The target is a DUF5082 domain-containing protein from Streptococcus.

Target sequence: MAKSETTIALENELAALEKKIEALKAASSALEGVSTNVPTTKDDMESLHVAGQKYDEEYDKEQDDIKNSSNKYVSVKTSTQEVINEQITALALDLFETNMALFQSRAQDRLAEIEAAKNAKK

Starting minibinder sequence: DEASRSFRRRVRFFRRLLNRMLPLAKKDRRMRRLIRKAKRYVDRYSGRYNGDEQILDELEDFVLNEAKSQALFFDFDDEELAEFAKAAEEE

Computed backbone of the complex, before any changes:
Amino acid sequence: MAKSETTIALENELAALEKKIEALKAASSALEGVSTNVPTTKDDMESLHVAGQKYDEEYDKEQDDIKNSSNKYVSVKTSTQEVINEQITALALDLFETNMALFQSRAQDRLAEIEAAKNAKK
Amino acid sequence: DEASRSFRRRVRFFRRLLNRMLPLAKKDRRMRRLIRKAKRYVDRYSGRYNGDEQILDELEDFVLNEAKSQALFFDFDDEELAEFAKAAEEE
């Protein structure tokens, strides 16, 4: 077997890139499955809301806090998904280039095998 | 002979696929350079086919892997990739 050290190194690099892409896709899928809807206690808080004006202020503040937390959570999820997609895009370019280098190295290995076989028959 | 005609049809398809990929990469200089280089590889090593099925198999894997890498880059779904490949076959 006449596989060069260069071909072996490129196969390892390709496998590492593919594992990174698969891991990023899995992370994106897992993140997408996380609910961004924050449960509210609106029904419970509305019945307490009838109790008085001081209670109304606490209810409104709590609803604002829940909404602000929900908006921040959605923003972090979206930002994280964008970073993951940017990584996948960058790795796709590296994968394209590594596939090219690997093909050239494998083709050169095969051509060297053919040449060696011709010389051995002399 | 049928094997030689089959090889040339596959090489022609690979060249057309890469030609259709090039405009999609018009804003990305690195991807454009890589696609052009892939076309040169197809031309160079298809001339070296000369009855060697291993080089032909490697060339086929190379072009298919490049198409997959480009689909990742442009975030194609399976339907988009299939339409792209079908258009390349019909040329």

All structures and binding effects described here were computed, not measured.

## Variant 1: positions 55 and 72

The first variant changed I to V at position 55 and L to F at position 72, both in the binder's third helix. I55 had touched target R110 and L111, and L72 target I21. Against the starting design, the pair was predicted to lose heavily. No reliable bound structure emerged to show which substitution was responsible.

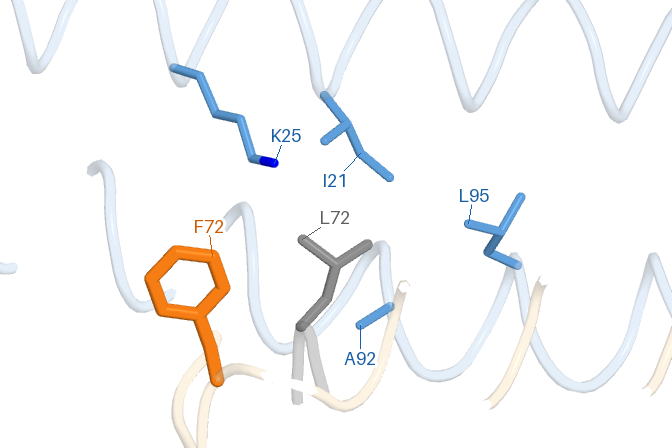
L to F at position 72, overlaid on the earlier pose, with the old side chain gray, the new one orange and target I21, K25, A92 and L95 blue. Only one of the repeated predictions is pictured each time, with dashes for its possible hydrogen bonds; some don't hold up in repeat predictions, and the text doesn't count them.

## Variant 2: positions 34 and 72

L to F at position 72 returned, now with L to I at position 34, where the second helix met target F96, E97 and M100. The predicted effect was strongly unfavorable. Again the binder could not be placed with confidence. The shared phenylalanine was a suspect, though it was never tested alone.

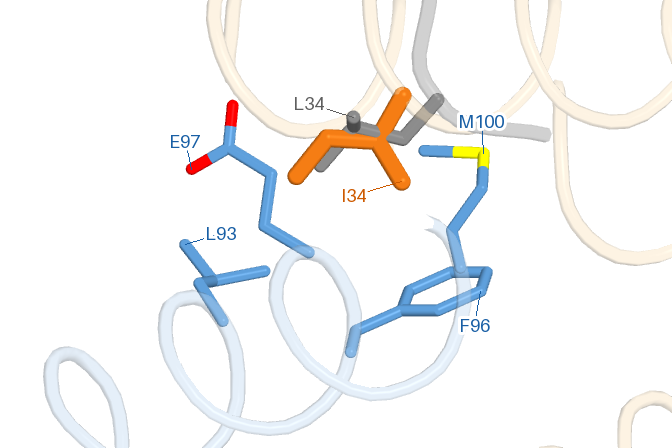
L to I at position 34, with target L93, F96, E97 and M100.

## Variant 3: positions 45 and 58

Next came Y to A at position 45 and E to L at position 58. Y45 had rested against target F103 and A107, while E58 touched F103 and formed a salt bridge with R106. With both installed, the binder was predicted to be inferior to the current lead, still the starting design. L58 kept its neighbors without the charge pairing, A45 no longer reached A107, and binder Y41 slipped off F103. Thinner aromatic packing may have been the cost.

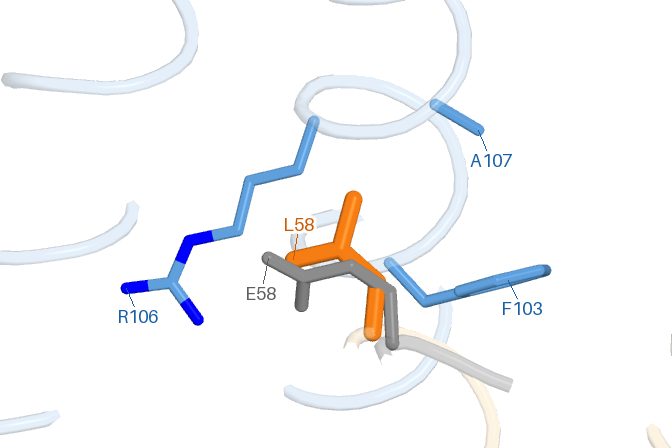
E to L at position 58, with target F103, R106 and A107.

## Variant 4: position 59

A single substitution, L to I at position 59, altered a third-helix residue lying against target F103. In the prediction it came out far behind the current lead, with no dependable pose. Isoleucine is the same size but branches nearer the backbone, so side-chain shape probably mattered here.

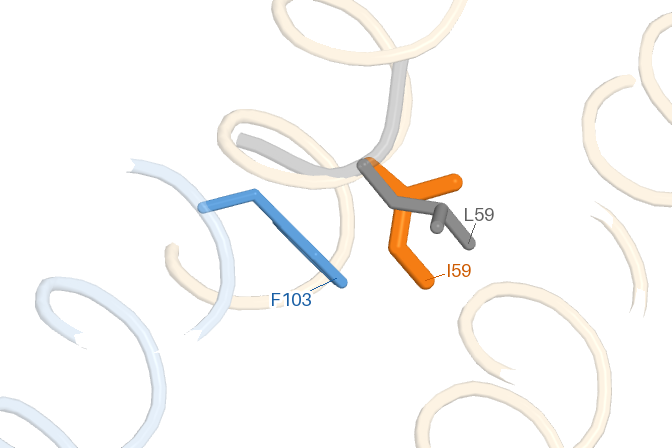
L to I at position 59, with target F103.

## Variant 5: positions 55, 59 and 65

This variant combined I to L at position 55, L to Q at position 59 and N to D at position 65. I55 had contacted target R110 and L111, L59 had met F103, and N65 had grazed N99. It was expected to bind far less avidly than the current lead. No convincing complex was found. A polar glutamine beside F103 was one plausible cause.

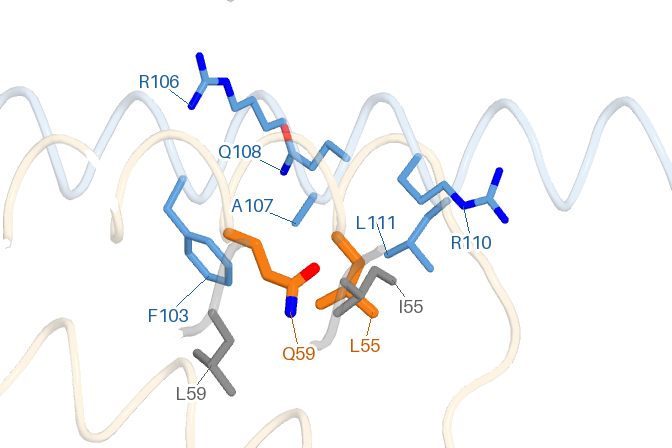
I to L at position 55 and L to Q at position 59, overlaid on the earlier pose, with target residues including F103, R110 and L111.

## Variant 6: position 73

F to Y at position 73 added a hydroxyl to a third-helix ring that sat against target T89 and L93. It won on predicted binding and became the current lead. Y73 kept those contacts and also reached target A92, although binder R30 lost its salt bridge to target D94. The longer side chain may have covered this patch more fully.

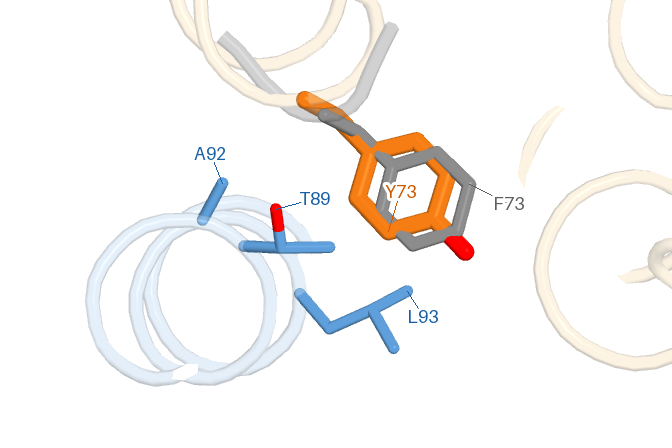
F to Y at position 73, with target T89, A92 and L93.

## Variant 7: positions 35, 41 and 66

The substitutions were I to V at position 35, Y to W at position 41 and E to F at position 66. I35 had brushed target F96, Y41 had touched M100 and F103 and hydrogen-bonded to Q104, and E66 had touched F96 and hydrogen-bonded to N99. The computed verdict was unfavorable. V35 made no lasting contact, while W41 and F66 still packed against the target but lost the hydrogen bonds. Extra bulk may have been a poor trade for those bonds.

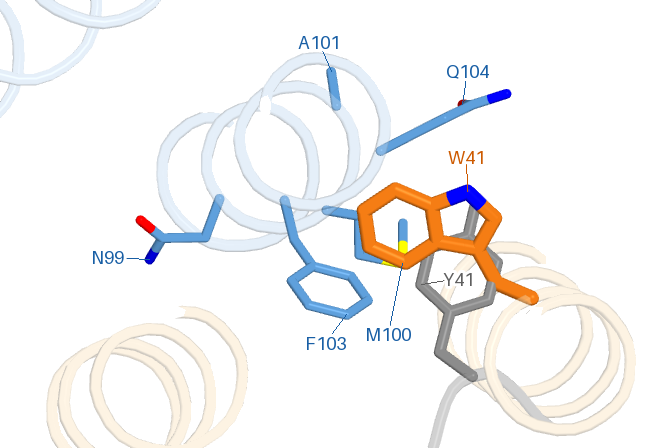
Y to W at position 41, with target residues including M100, F103 and Q104.

## Variant 8: positions 58 and 72

E to L at position 58 was paired with L to T at position 72. In the current lead, E58 lay against target F103 and R106, and L72 against I21, I88 and A92. The substitutions gave a weaker predicted binder. L58 held the same contacts, but T72 left its hydrophobic partners and hydrogen-bonded to target K25. That lost packing likely outweighed both the new bond and binder R30's restored salt bridge to target D94.

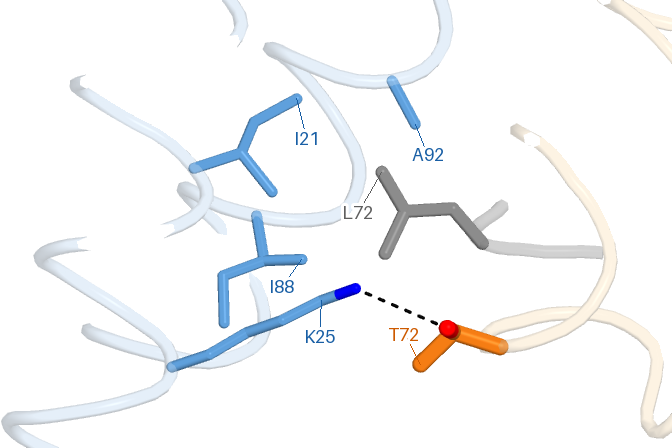
L to T at position 72, with target I21, K25, I88 and A92.

## Variant 9: position 66

E to S at position 66 shortened the side chain that touched target F96 and hydrogen-bonded to N99. The prediction put it about level with the current lead, and it was not kept. S66 retained only F96, binder Y73 lost target A92, and binder R30 regained its bridge to target D94. Either these shifts offset each other or the N99 bond contributed little.

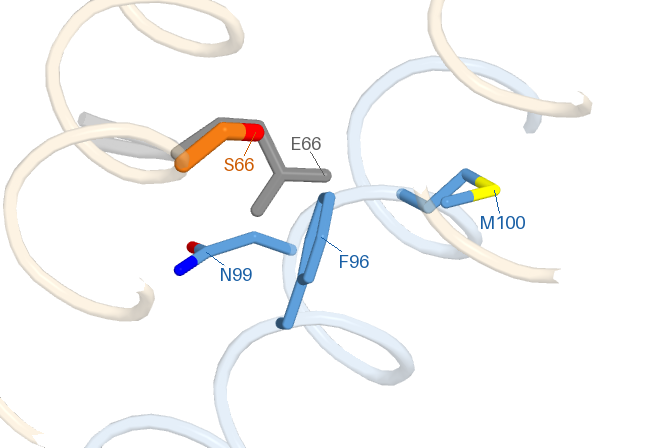
E to S at position 66, with target F96, N99 and M100.

## Variant 10: positions 54 and 72

Q to F at position 54 came with L to Q at position 72. Q54 had leaned on target R110, and L72 on I21, I88 and A92. This variant was expected to bind much more weakly than the current lead. F54 added target M1, but Q72 merely skimmed K25, and binder S69 lost target F96. As with threonine, abandoning the hydrophobic patch seemed the likelier problem.

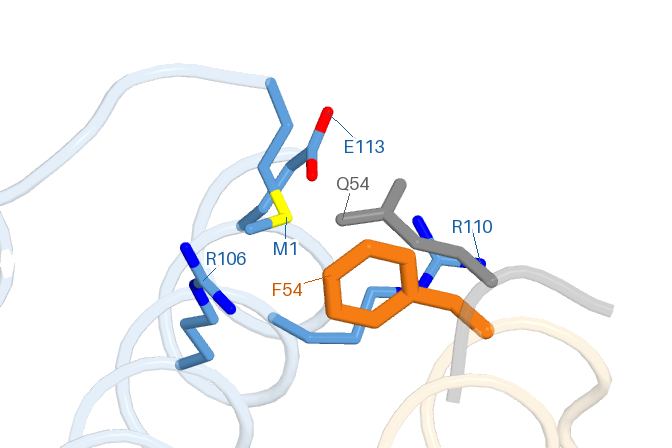
Q to F at position 54, with target M1, R106, R110 and E113.

## Variant 11: positions 35 and 49

I to V at position 35 reappeared alongside Y to F at position 49, in a binder loop. I35 had grazed target F96, and Y49 had touched L111. The pair beat the current lead on predicted binding, and both were carried forward. F49 spread across target R110, L111 and I114. Binder V35 and M21 settled against target F96, though binder L34 lost target M100. Better hydrophobic packing at either site could explain the gain.

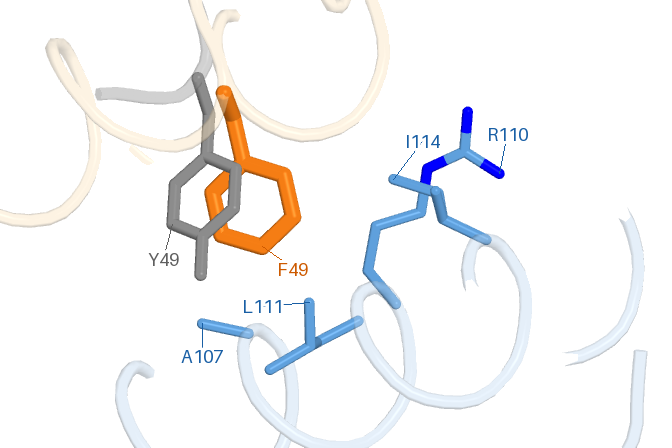
Y to F at position 49, with target A107, R110, L111 and I114.

## Variant 12: positions 30 and 69

This variant made R to K at position 30 and S to A at position 69. R30 had touched target L93 and formed a salt bridge with E97, while S69 had met F96. The predicted effect was roughly neutral, so the current lead stayed. K30 lost the bridge and hardly reached L93, whereas A69 added target L95. The loss and gain may have cancelled.

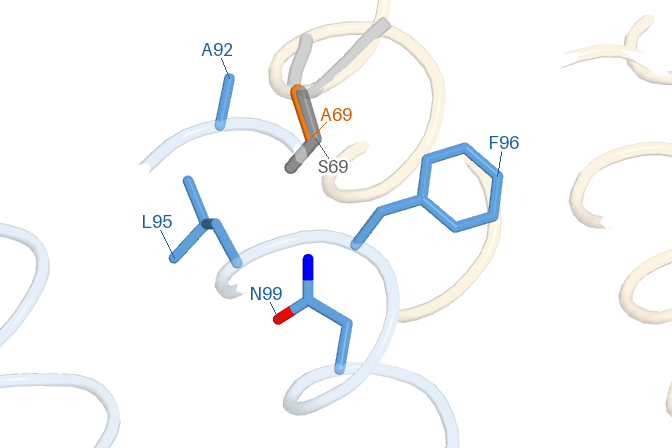
S to A at position 69, with target A92, L95, F96 and N99.

## Variant 13: positions 54, 58 and 69

Along the third helix came Q to V at position 54, E to L at position 58 and S to A at position 69. Q54 had contacted target R110, E58 had touched F103 and R106, and S69 had met F96. With these installed, the binder was predicted to be superior and became the current lead. V54 and L58 kept the same partners and A69 again added target L95, although binder F49 lost target R110. A more hydrophobic helix face probably helped, but no single substitution could be credited.

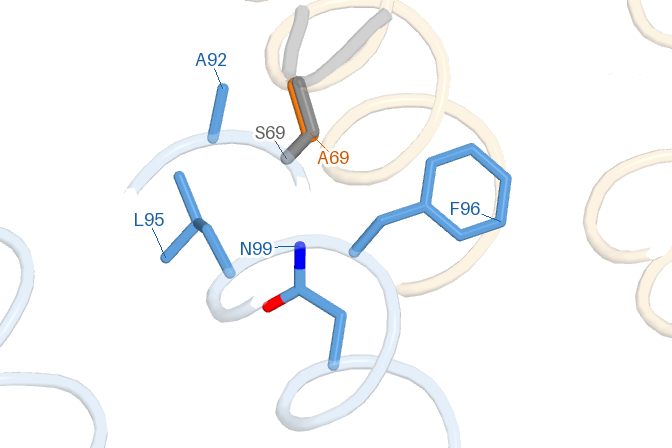
S to A at position 69, shown among target A92, L95, F96 and N99.

## Variant 14: positions 66 and 72

Next were E to Y at position 66 and L to Y at position 72. E66 had engaged target F96 and N99, and L72 had sat against I21, I88 and A92. The computed result fell behind the current lead. Y72 kept I21, reached target K25 and L95 and hydrogen-bonded to E22, but left I88 and A92. Y66 lost the N99 bond, and binder V35 lost target F96. A ring at position 72 may have been too bulky for leucine's niche.

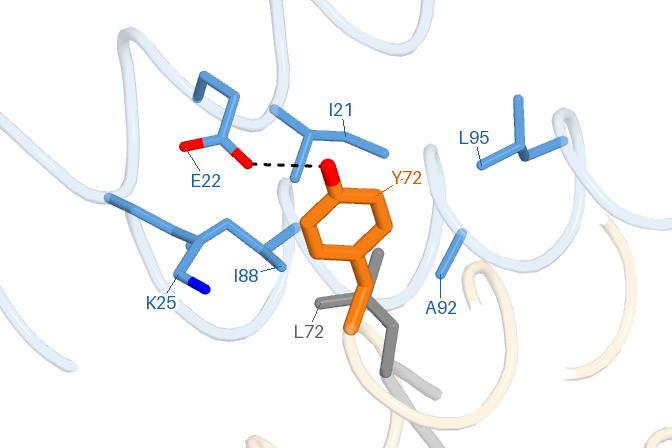
L to Y at position 72, with target I21, E22, K25, I88, A92 and L95.

## Variant 15: position 55

I to V at position 55 was now tried alone, trimming a residue that touched target A107 and R110. It was expected to bind about as well as the current lead, and was not adopted. V55 only brushed R110, suggesting that this packing was dispensable. That pointed toward position 72 as the trouble in variant 1, although the background had since changed.

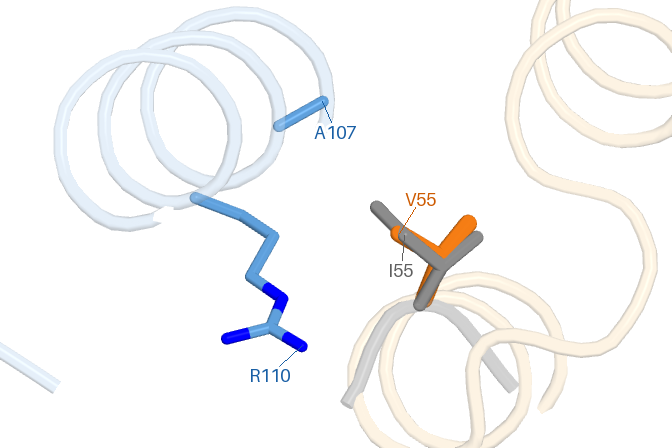
I to V at position 55, with target A107 and R110.

## Variant 16: positions 41 and 66

Y to L at position 41 was combined with E to S at position 66. Y41 had covered target M100, F103 and Q104, and E66 had engaged F96 and N99. Against the current lead, the pair lost on predicted binding. S66 kept the N99 hydrogen bond this time, while L41 kept its neighbors but could not hydrogen-bond to Q104. Since serine alone had been neutral earlier, losing the tyrosine was the likelier cause.

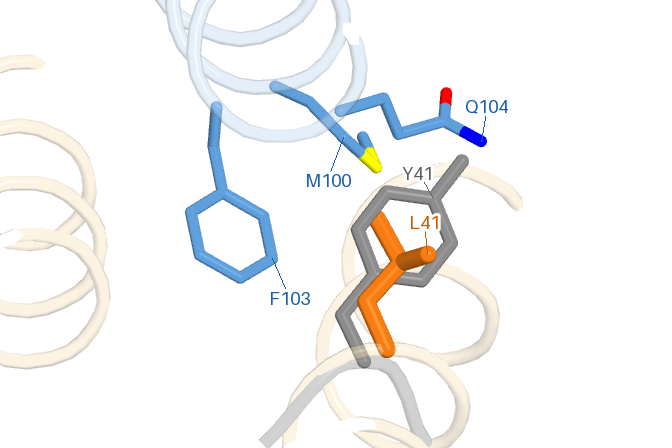
Y to L at position 41, with target M100, F103 and Q104.

## The final design

Variant 13 was the best overall, predicted to bind far better than the starting design. It carried the new residues V35, F49, V54, L58, A69 and Y73.

Final sequence: DEASRSFRRRVRFFRRLLNRMLPLAKKDRRMRRLVRKAKRYVDRYSGRFNGDEVILDLLEDFVLNEAKAQALYFDFDDEELAEFAKAAEEE

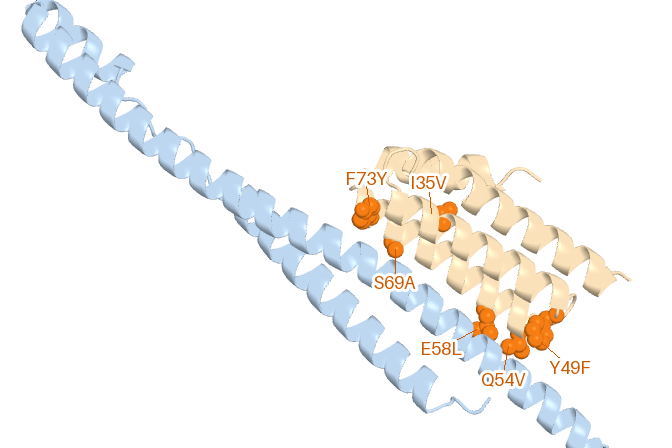
The final complex, with the target pale blue, the binder pale orange and side chains that differ from the start as orange spheres.

The predictions favored a largely hydrophobic face laid along the target's helical surface. Binder M21, M31, L34, V35 and A69 gathered around target F96, while binder Y41, Y45, L58, L59 and F62 surrounded target F103. At one end, binder F49 covered target L111 and I114. At the other, binder L72 met target I21, I88 and A92, beside Y73, the only substitution shown to help alone.

For this target, the predictions favor leucine at binder positions 59 and 72, tyrosine at 73, and a tyrosine at 41 that can hydrogen-bond to target Q104. Positions 55 and 66 appeared to tolerate smaller residues. Isoleucine at 59 was the clearest thing to avoid. With less certainty, because they came in combinations, the predictions also argue against polar or aromatic residues at 72, glutamine at 59 and alanine at 45.